# Mutating a minibinder against molybdopterin converting factor

The target is molybdopterin converting factor from Gammaproteobacteria.

Target sequence: MNDDLANITLEANGALIDHLGETAEIAMGPPYTVERVRGVAAERWPAAVGLISQSACARGDALLADDDEVTDGETIVLVPPVSGG

Starting binder, 92 residues: SREEEYDIMRRLLDEYIRKVLEAHRDGRLTEEVIERLHKELRKQFSKHFKSRKHRRFIRNFKLQVKRYVENGNIDDLEEDMKAFLEEFMRSQ

The two are predicted to dock like this:
């Protein structure tokens, strides 16, 4: 059961840094998708759920689609919209 | 001063965005073009600012451009850039 967890590093940008710090780690079970990354992050940082849910995700310089797969040990960049608060 | 910092950052970002929008309007805005324009922006930015926060802001801004292109709202970028910059200035 616990062997199914992927450890993902999130790189925060913009206003997300006030919530997550510059980087943070999550553990997630399947499905191993970008959409699930946002879901797990939103559960961990509920005060930032709006920003997280509206953020794009990137691998390096490439934006990812919601159904793109993520893998254990990977870094995913969160790219939030402007935050008015 | 923070006003001088804002003015410098604003001028560099305005020039970058103008080039991005021009390329987009002409149907030339490829990932290669975005990367080339960003490299120039980063070079000019580094002449004035050396902090990790400034470098991170500039890196994030490249991803923002890609997001606006993918979402089809690139024309909103110019106004939203001002908001991103103001947000960054408040966080320092």
């Amino acid at each position: 059961m616990n062997d199914d967890l992927a450890n993902i590093t999130l790189e925060a940008n913009g206003a997300l840094i006030d919530h997550l710090g510059e980087t943070a780690e999550i553990a997630m079970g399947p499905p191993y998708t970008v959409e699930r990354v946002r879901g797990v992050a939103a559960e961990r940082w509920p005060a930032a759920v709006g920003l997280i849910s509206q953020s794009a995700c990137a691998r390096g310089d490439a934006l990812l689609a919601d159904d793109d797969e993520v893998t254990d040990g990977e870094t995913i960049v969160l790219v939030p919209p402007v935050s008015g608060g | 001063s923070r006003e001088e910092e804002y003015d410098i950052m604003r001028r560099l970002l305005d020039e970058y965005i103008r080039k991005v929008l021009e390329a987009h309007r002409d149907g030339r805005l490829t990932e290669e073009v975005i990367e080339r324009l960003h490299k120039e922006l980063r070079k000019q930015f580094s002449k004035h600012f050396k902090s990790r926060k400034h470098r991170r802001f500039i890196r994030n801004f490249k991803l923002q451009v890609k997001r606006y292109v993918e979402n089809g709202n690139i024309d909103d970028l110019e106004e939203d850039m001002k908001a991103f910059l103001e947000e960054f200035m408040r966080s320092q």

Every structure and outcome here comes from a model's prediction, not from an experiment.

## Trial 1: Arg67 to Ile and Phe84 to Met

The binder's Arg67 grazes the target's Ala56, Leu63, Val79, Pro80 and Pro81, while its Phe84 rests on the target's Pro81 and Val82. The double variant is predicted to keep about the affinity of the starting design, which remains the current lead.

Ile67 settles against the target's Ala56, Leu63 and Val79, but Met84 holds only Val82, and the binder's Arg52 loses its salt bridge to target Glu22. Gains and losses may cancel.

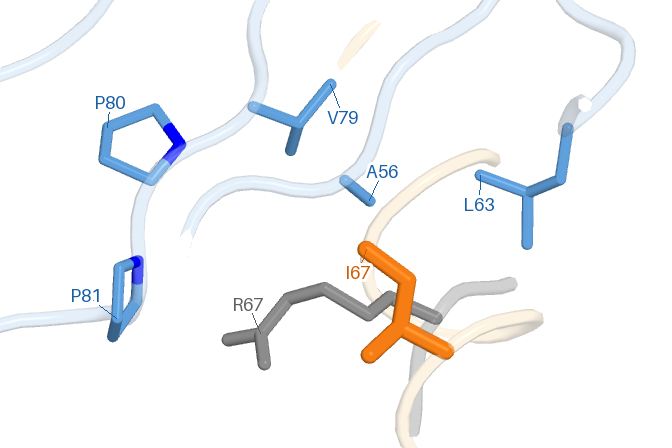
Arg67 to Ile near target Ala56, Leu63 and Val79, with the old side chain in gray, the new one in orange and target residues in blue. Throughout, dashed lines are the polar contacts of just the one model drawn; a bond that most other predictions lack is treated as absent in the text.

## Trial 2: Asn60 to Tyr

Asn60, on the binder's third helix, lies against target Asn13. The binder bearing Tyr60 is expected to engage the target more tightly, and it becomes the current lead.

Tyrosine keeps that contact and also reaches the target's Val79 and Pro80. Its ring probably covers nonpolar surface that asparagine is too small to reach.

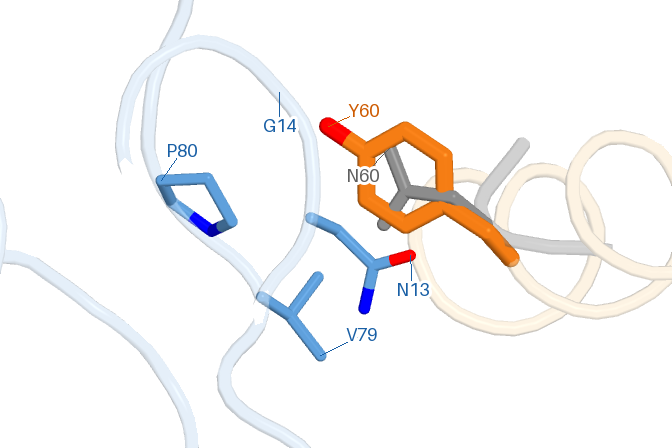
Asn60 to Tyr, with target Asn13, Gly14, Val79 and Pro80.

## Trial 3: Ala83 to Ile and Phe84 to Lys

On the binder's fourth helix, Ala83 brushes target Val82 and Phe84 leans on it. With the current lead as the baseline, the pair sharply lowers predicted affinity.

The model cannot place this variant reliably, so there are no new contacts to read. A charge beside the nonpolar valine could be costly, but this trial cannot separate the mutations.

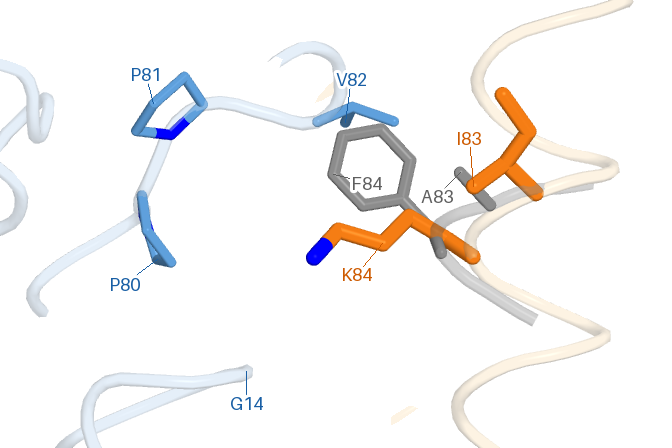
Ala83 to Ile and Phe84 to Lys, near target Pro80, Pro81 and Val82.

## Trial 4: Arg56 to Asn

The binder's Arg56 lies along the target's Glu11 and Glu22, forms salt bridges with both, and hydrogen bonds to the backbone of Ala12 and Glu22. The change badly hurts predicted binding.

Asn56 makes no lasting contact, and the binder's Tyr60 shifts away from target Val79 and Pro80. Asparagine likely lacks both the reach and the charge for this acidic patch.

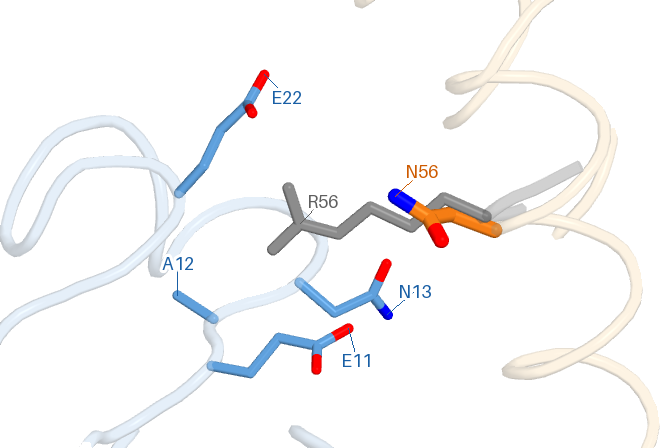
Arg56 to Asn, with target Glu11, Ala12 and Glu22.

## Trial 5: Arg56 to Leu

Leucine now replaces the same binder arginine, which spans the target's Glu11 and Glu22. In this variant, the modelled bond with the target is far weaker than in the current lead.

Leu56 also finds no stable partner. It can mimic arginine's greasy stem, but the charged, hydrogen-bonding tip seems to be what counts.

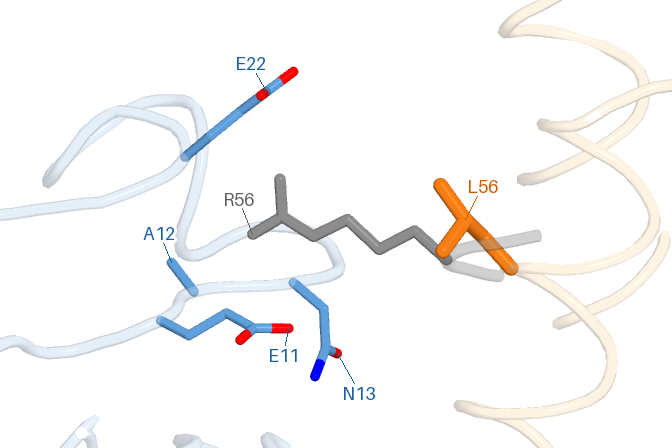
Arg56 to Leu, with target Glu11, Ala12 and Glu22.

## Trial 6: Ala83 to Ile

The binder's Ala83, which only skims target Val82, now changes alone. The predicted verdict is improved binding, and Ile83 joins Tyr60 in the current lead.

Ile83 sits firmly against the valine, plausibly filling space that alanine leaves open. The binder's Lys53 also gains a salt bridge to target Glu22, and its Glu87 meets target Gly14. This points to Lys84 as the likely problem in trial 3.

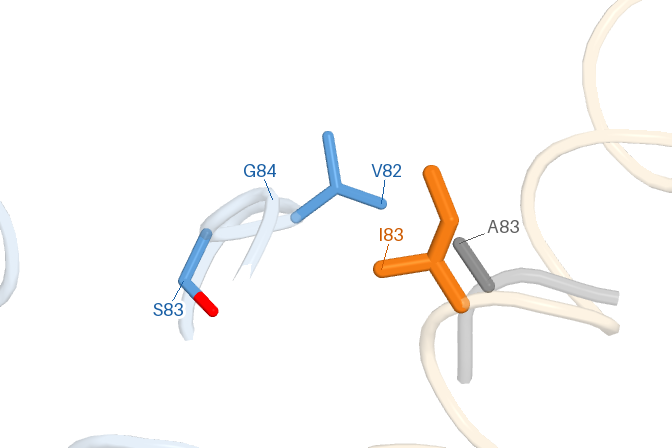
Ala83 to Ile, with target Val82, Ser83 and Gly84.

## Trial 7: Arg56 to Asn, with Ile83 in place

In the updated binder, Arg56 still pairs with the target's Glu11 and Glu22. The Asn56 variant is predicted to lose a great deal of affinity.

Asparagine again has no lasting contact, and the binder's Arg52 and Lys53 both lose their salt bridges to target Glu22. Arg56 may hold this whole charged cluster in position.

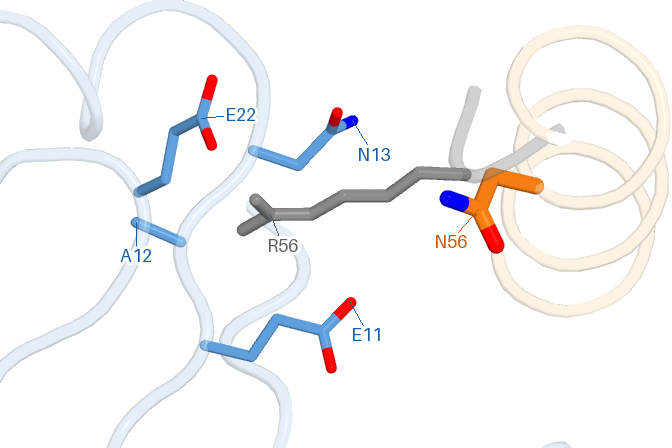
Arg56 to Asn, beside target Glu11, Asn13 and Glu22.

## Trial 8: Arg56 to Tyr

Tyrosine is large and can donate a hydrogen bond, as the binder's Arg56 does to the target backbone at Ala12 and Glu22. The binder bearing Tyr56 is expected to engage the target much less tightly than the current lead.

The ring finds no consistent contact, and the binder's Lys53 lets go of target Glu22. Size and a hydroxyl apparently cannot replace a positive charge.

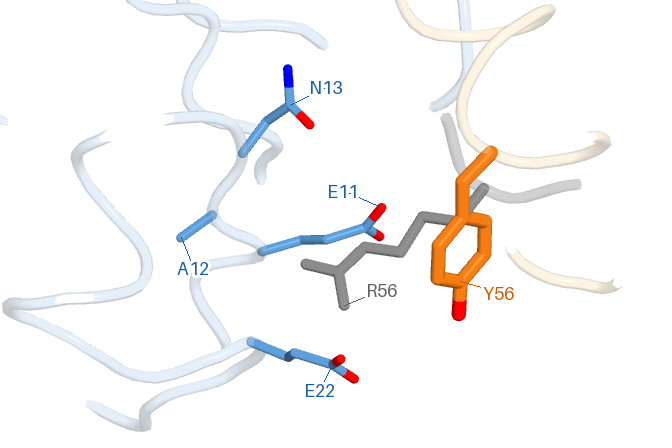
Arg56 to Tyr, with target Glu11, Ala12 and Glu22.

## Trial 9: Leu63 to Asn and Tyr68 to Phe

The binder's Leu63 nestles among the target's Ala58, Asp61, Val77 and Val79, while its Tyr68 just grazes target Val82. Against the current lead, these mutations lower computed affinity steeply.

No trustworthy bound arrangement emerges. A polar amide in a mostly hydrophobic patch is the likelier cause, though neither mutation is tested alone.

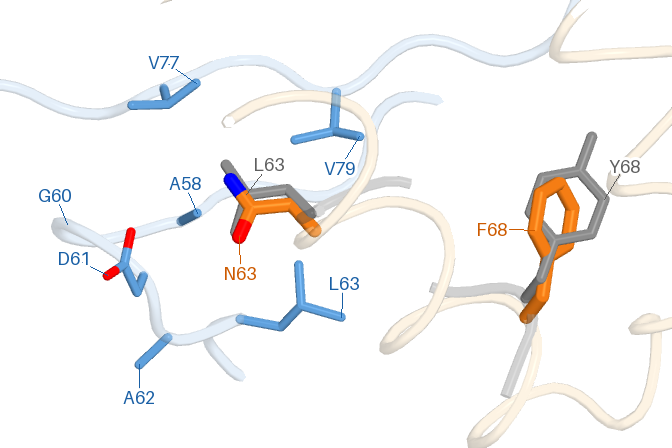
Leu63 to Asn and Tyr68 to Phe, overlaid on the earlier design's pose, with target Ala58, Asp61, Val77 and Val79.

## Trial 10: Glu87 to Leu

The binder's Glu87 touches target Gly14 and hydrogen bonds to target Ser83. The change is predicted to hurt binding severely.

Leu87 gives up those contacts and merely brushes target Ala15. These loops offer polar groups, and leucine is probably too short and nonpolar to use them.

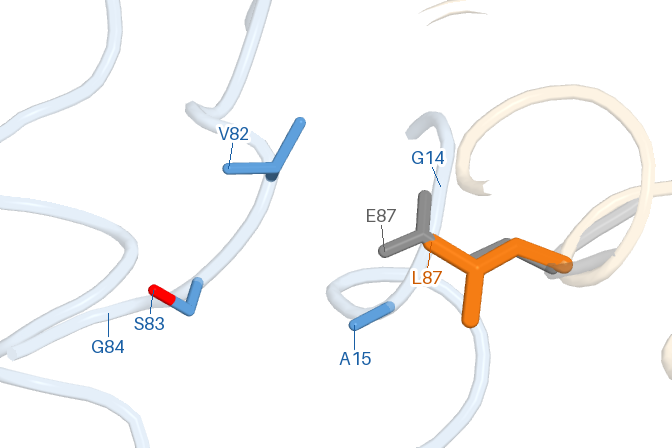
Glu87 to Leu, with target Gly14, Ala15 and Ser83.

## Trial 11: Asp14 to Thr and Ser91 to Gln

The binder's Asp14, on its first helix, has no regular contact with the target, and its Ser91 lightly touches target Ile17. The modelled bond is stronger in this variant, and both mutations enter the current lead.

Gln91 lies against the target's Ile17 and hydrogen bonds to the backbone of Gly14. The binder's Arg90 gains a salt bridge to target Asp18, although its Arg56 loses the one to Glu22. Thr14 stays off the interface, so glutamine's reach is the more visible explanation, but the credit cannot be divided.

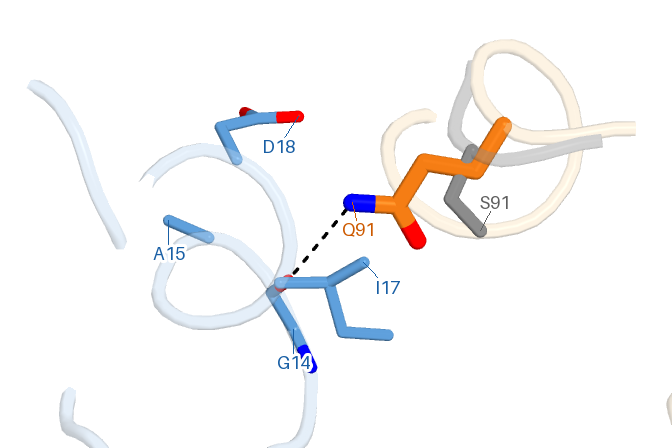
Ser91 to Gln, with target Gly14, Ile17 and Asp18.

## Trial 12: Arg56 to Lys

The binder's Arg56 now forms its salt bridge with target Glu11, while still touching Glu22 and bonding to the backbone there and at Ala12. The predicted verdict is essentially unchanged binding, and the current lead keeps arginine.

Lys56 lies along the target's Glu11, bonds to the Ala12 backbone and pairs with Glu22. Set beside asparagine, leucine and tyrosine, it suggests that a long, positively charged side chain is the requirement.

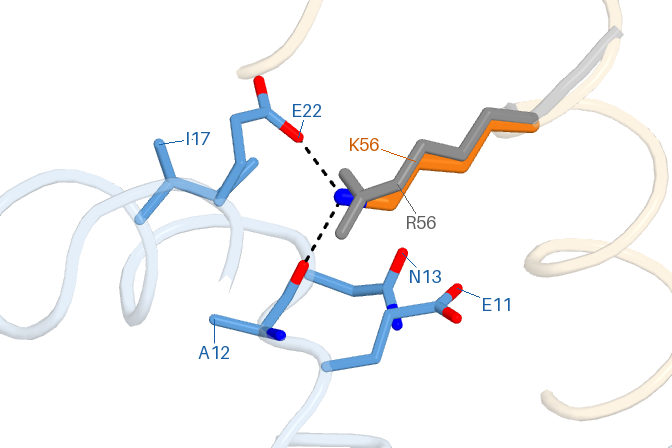
Arg56 to Lys, with target Glu11, Ala12 and Glu22.

## Trial 13: Arg56 to Leu and Gln91 to Tyr

The binder's Arg56 sits between the target's Glu11 and Glu22, and its Gln91 contacts target Gly14 and Ile17. The variant is expected to lose affinity heavily.

Leu56 scarcely reaches target Glu11, whereas Tyr91 rests on the target's Ile17 and Asp18 and hydrogen bonds to the latter. Given trial 5, leucine could explain the loss, leaving tyrosine's own effect unknown.

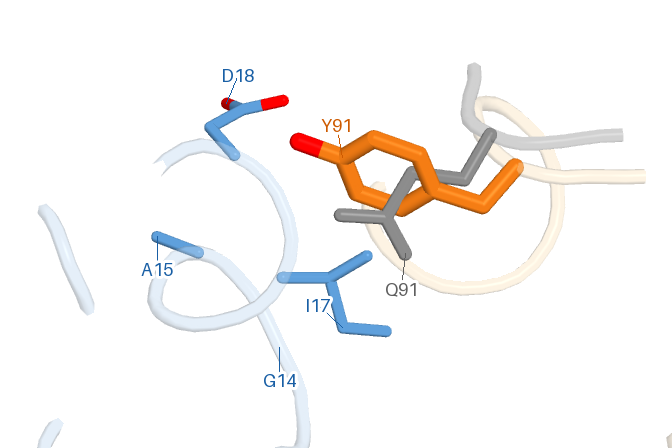
Gln91 to Tyr, with target Gly14, Ile17 and Asp18.

## Trial 14: Gln64 to Glu

The binder's Gln64 leans on target Val79 and hydrogen bonds to the backbone of Pro80. With Glu64, the binder is predicted to engage the target about as tightly as the current lead, which stays in place.

Glutamate keeps the valine contact but cannot donate the hydrogen bond. The binder's Arg67 bonds to the target's Pro80 backbone instead, which may compensate.

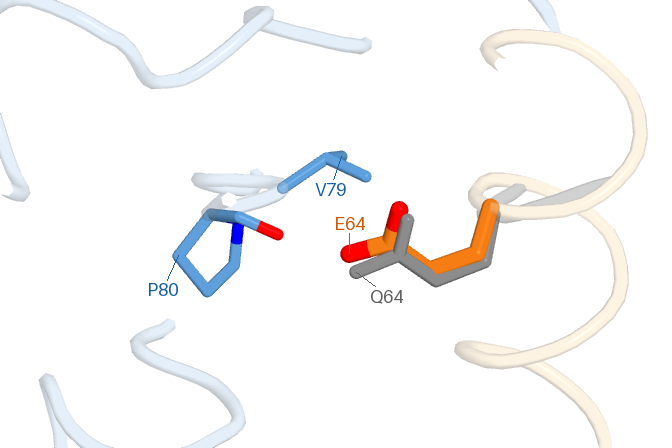
Gln64 to Glu, with target Val79 and Pro80.

## Trial 15: Tyr68 to Arg and Phe84 to Arg

The binder's Tyr68 skims target Val82, and its Phe84 covers the target's Pro81 and Val82. Relative to the current lead, the pair greatly lowers modelled affinity.

Arg68 has no persistent contact. Arg84 still touches target Val82 and bonds to the backbone of Pro80 and Pro81, but the binder's Leu63 and Gln64 slip off target Val77 and Val79, respectively. The polar bonds may not repay the lost packing, though either mutation could be responsible.

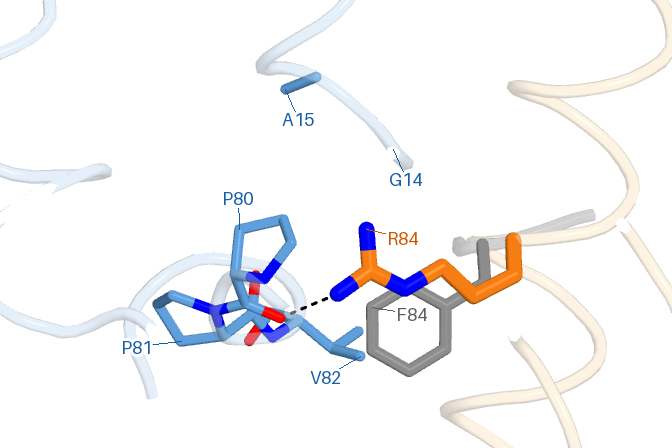
Phe84 to Arg, with target Pro80, Pro81 and Val82.

## Trial 16: Arg67 to Ile

The binder's Arg67, now resting on target Ala56, is mutated alone. The change hurts predicted binding, so arginine stays.

Ile67 contacts the target's Ala56, Leu63 and Val79, as in trial 1, but the binder's Tyr60 loses target Pro80. Isoleucine may disturb the tyrosine, which that earlier variant lacked, though the contacts do not fully explain the decline.

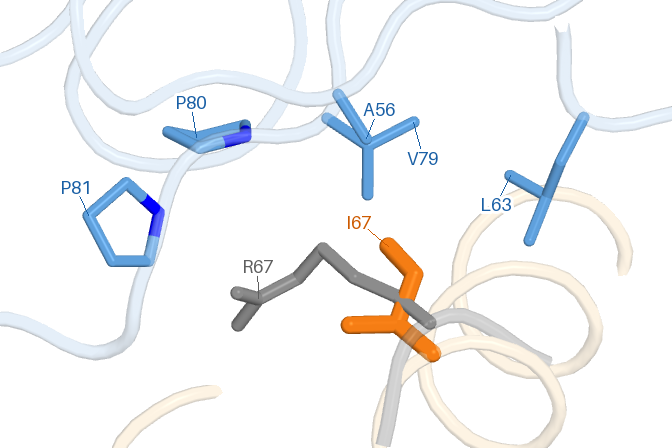
Arg67 to Ile, with target Ala56, Leu63, Val79 and Pro80.

## Trial 17: Glu87 to Lys

This mutation reverses the charge of the binder's Glu87, which touches target Gly14 and hydrogen bonds to Ser83. The computed bond is about as strong as in the current lead, which is retained.

Lys87 runs along the target's Gly14, Ala15 and Gly85 and forms a salt bridge with Asp18. Meanwhile, the binder's Arg90 loses that aspartate and its Gln91 leaves target Ile17, apparently an even trade. Considering leucine's result, length and polarity seem to matter more here than the sign of the charge.

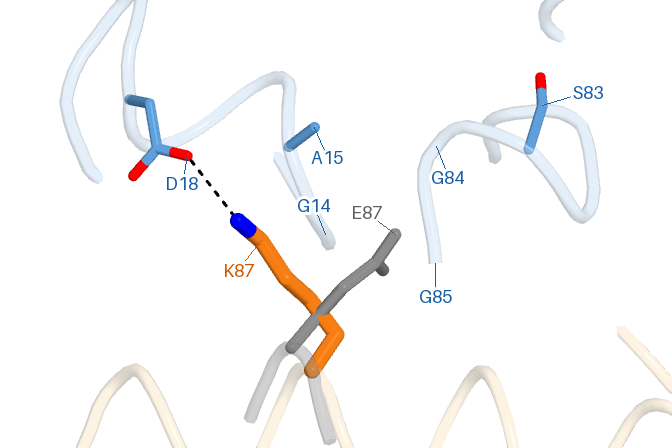
Glu87 to Lys, with target Gly14, Ala15, Asp18 and Gly85.

## The final design

The best design overall comes from trial 11 and carries Asp14 to Thr, Asn60 to Tyr, Ala83 to Ile and Ser91 to Gln. It is predicted to bind far better than the start, with a confidently modelled interface.

Final sequence: SREEEYDIMRRLLTEYIRKVLEAHRDGRLTEEVIERLHKELRKQFSKHFKSRKHRRFIRYFKLQVKRYVENGNIDDLEEDMKIFLEEFMRQQ

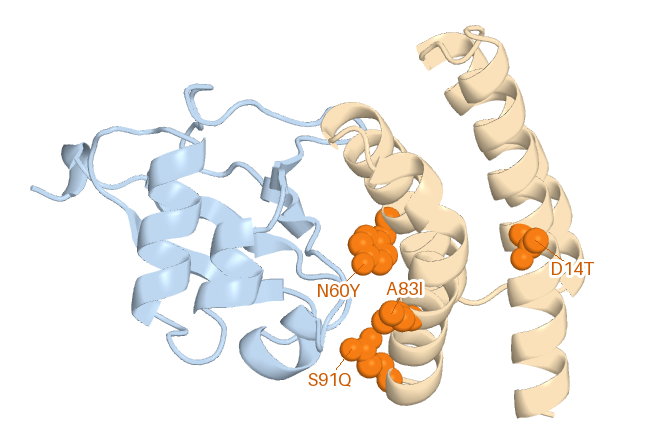
The final complex, with the target in pale blue, the binder in pale orange and side chains that differ from the start as orange spheres.

## What this target wants

The predictions favor a long, positive side chain, Arg or Lys, at binder position 56, facing the target's Glu11 and Glu22. The binder's Arg52, Lys53 and Arg59 add salt bridges around it.

They also favor hydrophobic cover for the target's Val77 to Val82 stretch, supplied by the binder's Tyr60, Leu63, Ile83 and Phe84. The gains from Tyr60 and Ile83 are each isolated, while the case for Leu63 and Phe84 rests on paired mutations. Toward the binder's end, long polar side chains suit the target's Gly14 to Asp18 region: Glu or Lys at 87 and probably Gln at 91. Binder position 64 accepts Gln or Glu.

On the binder, the predictions argue against an uncharged residue at 56, Leu at 87, Ile at 67 in the improved design and, less certainly, Asn at 63 or a positive charge at 84.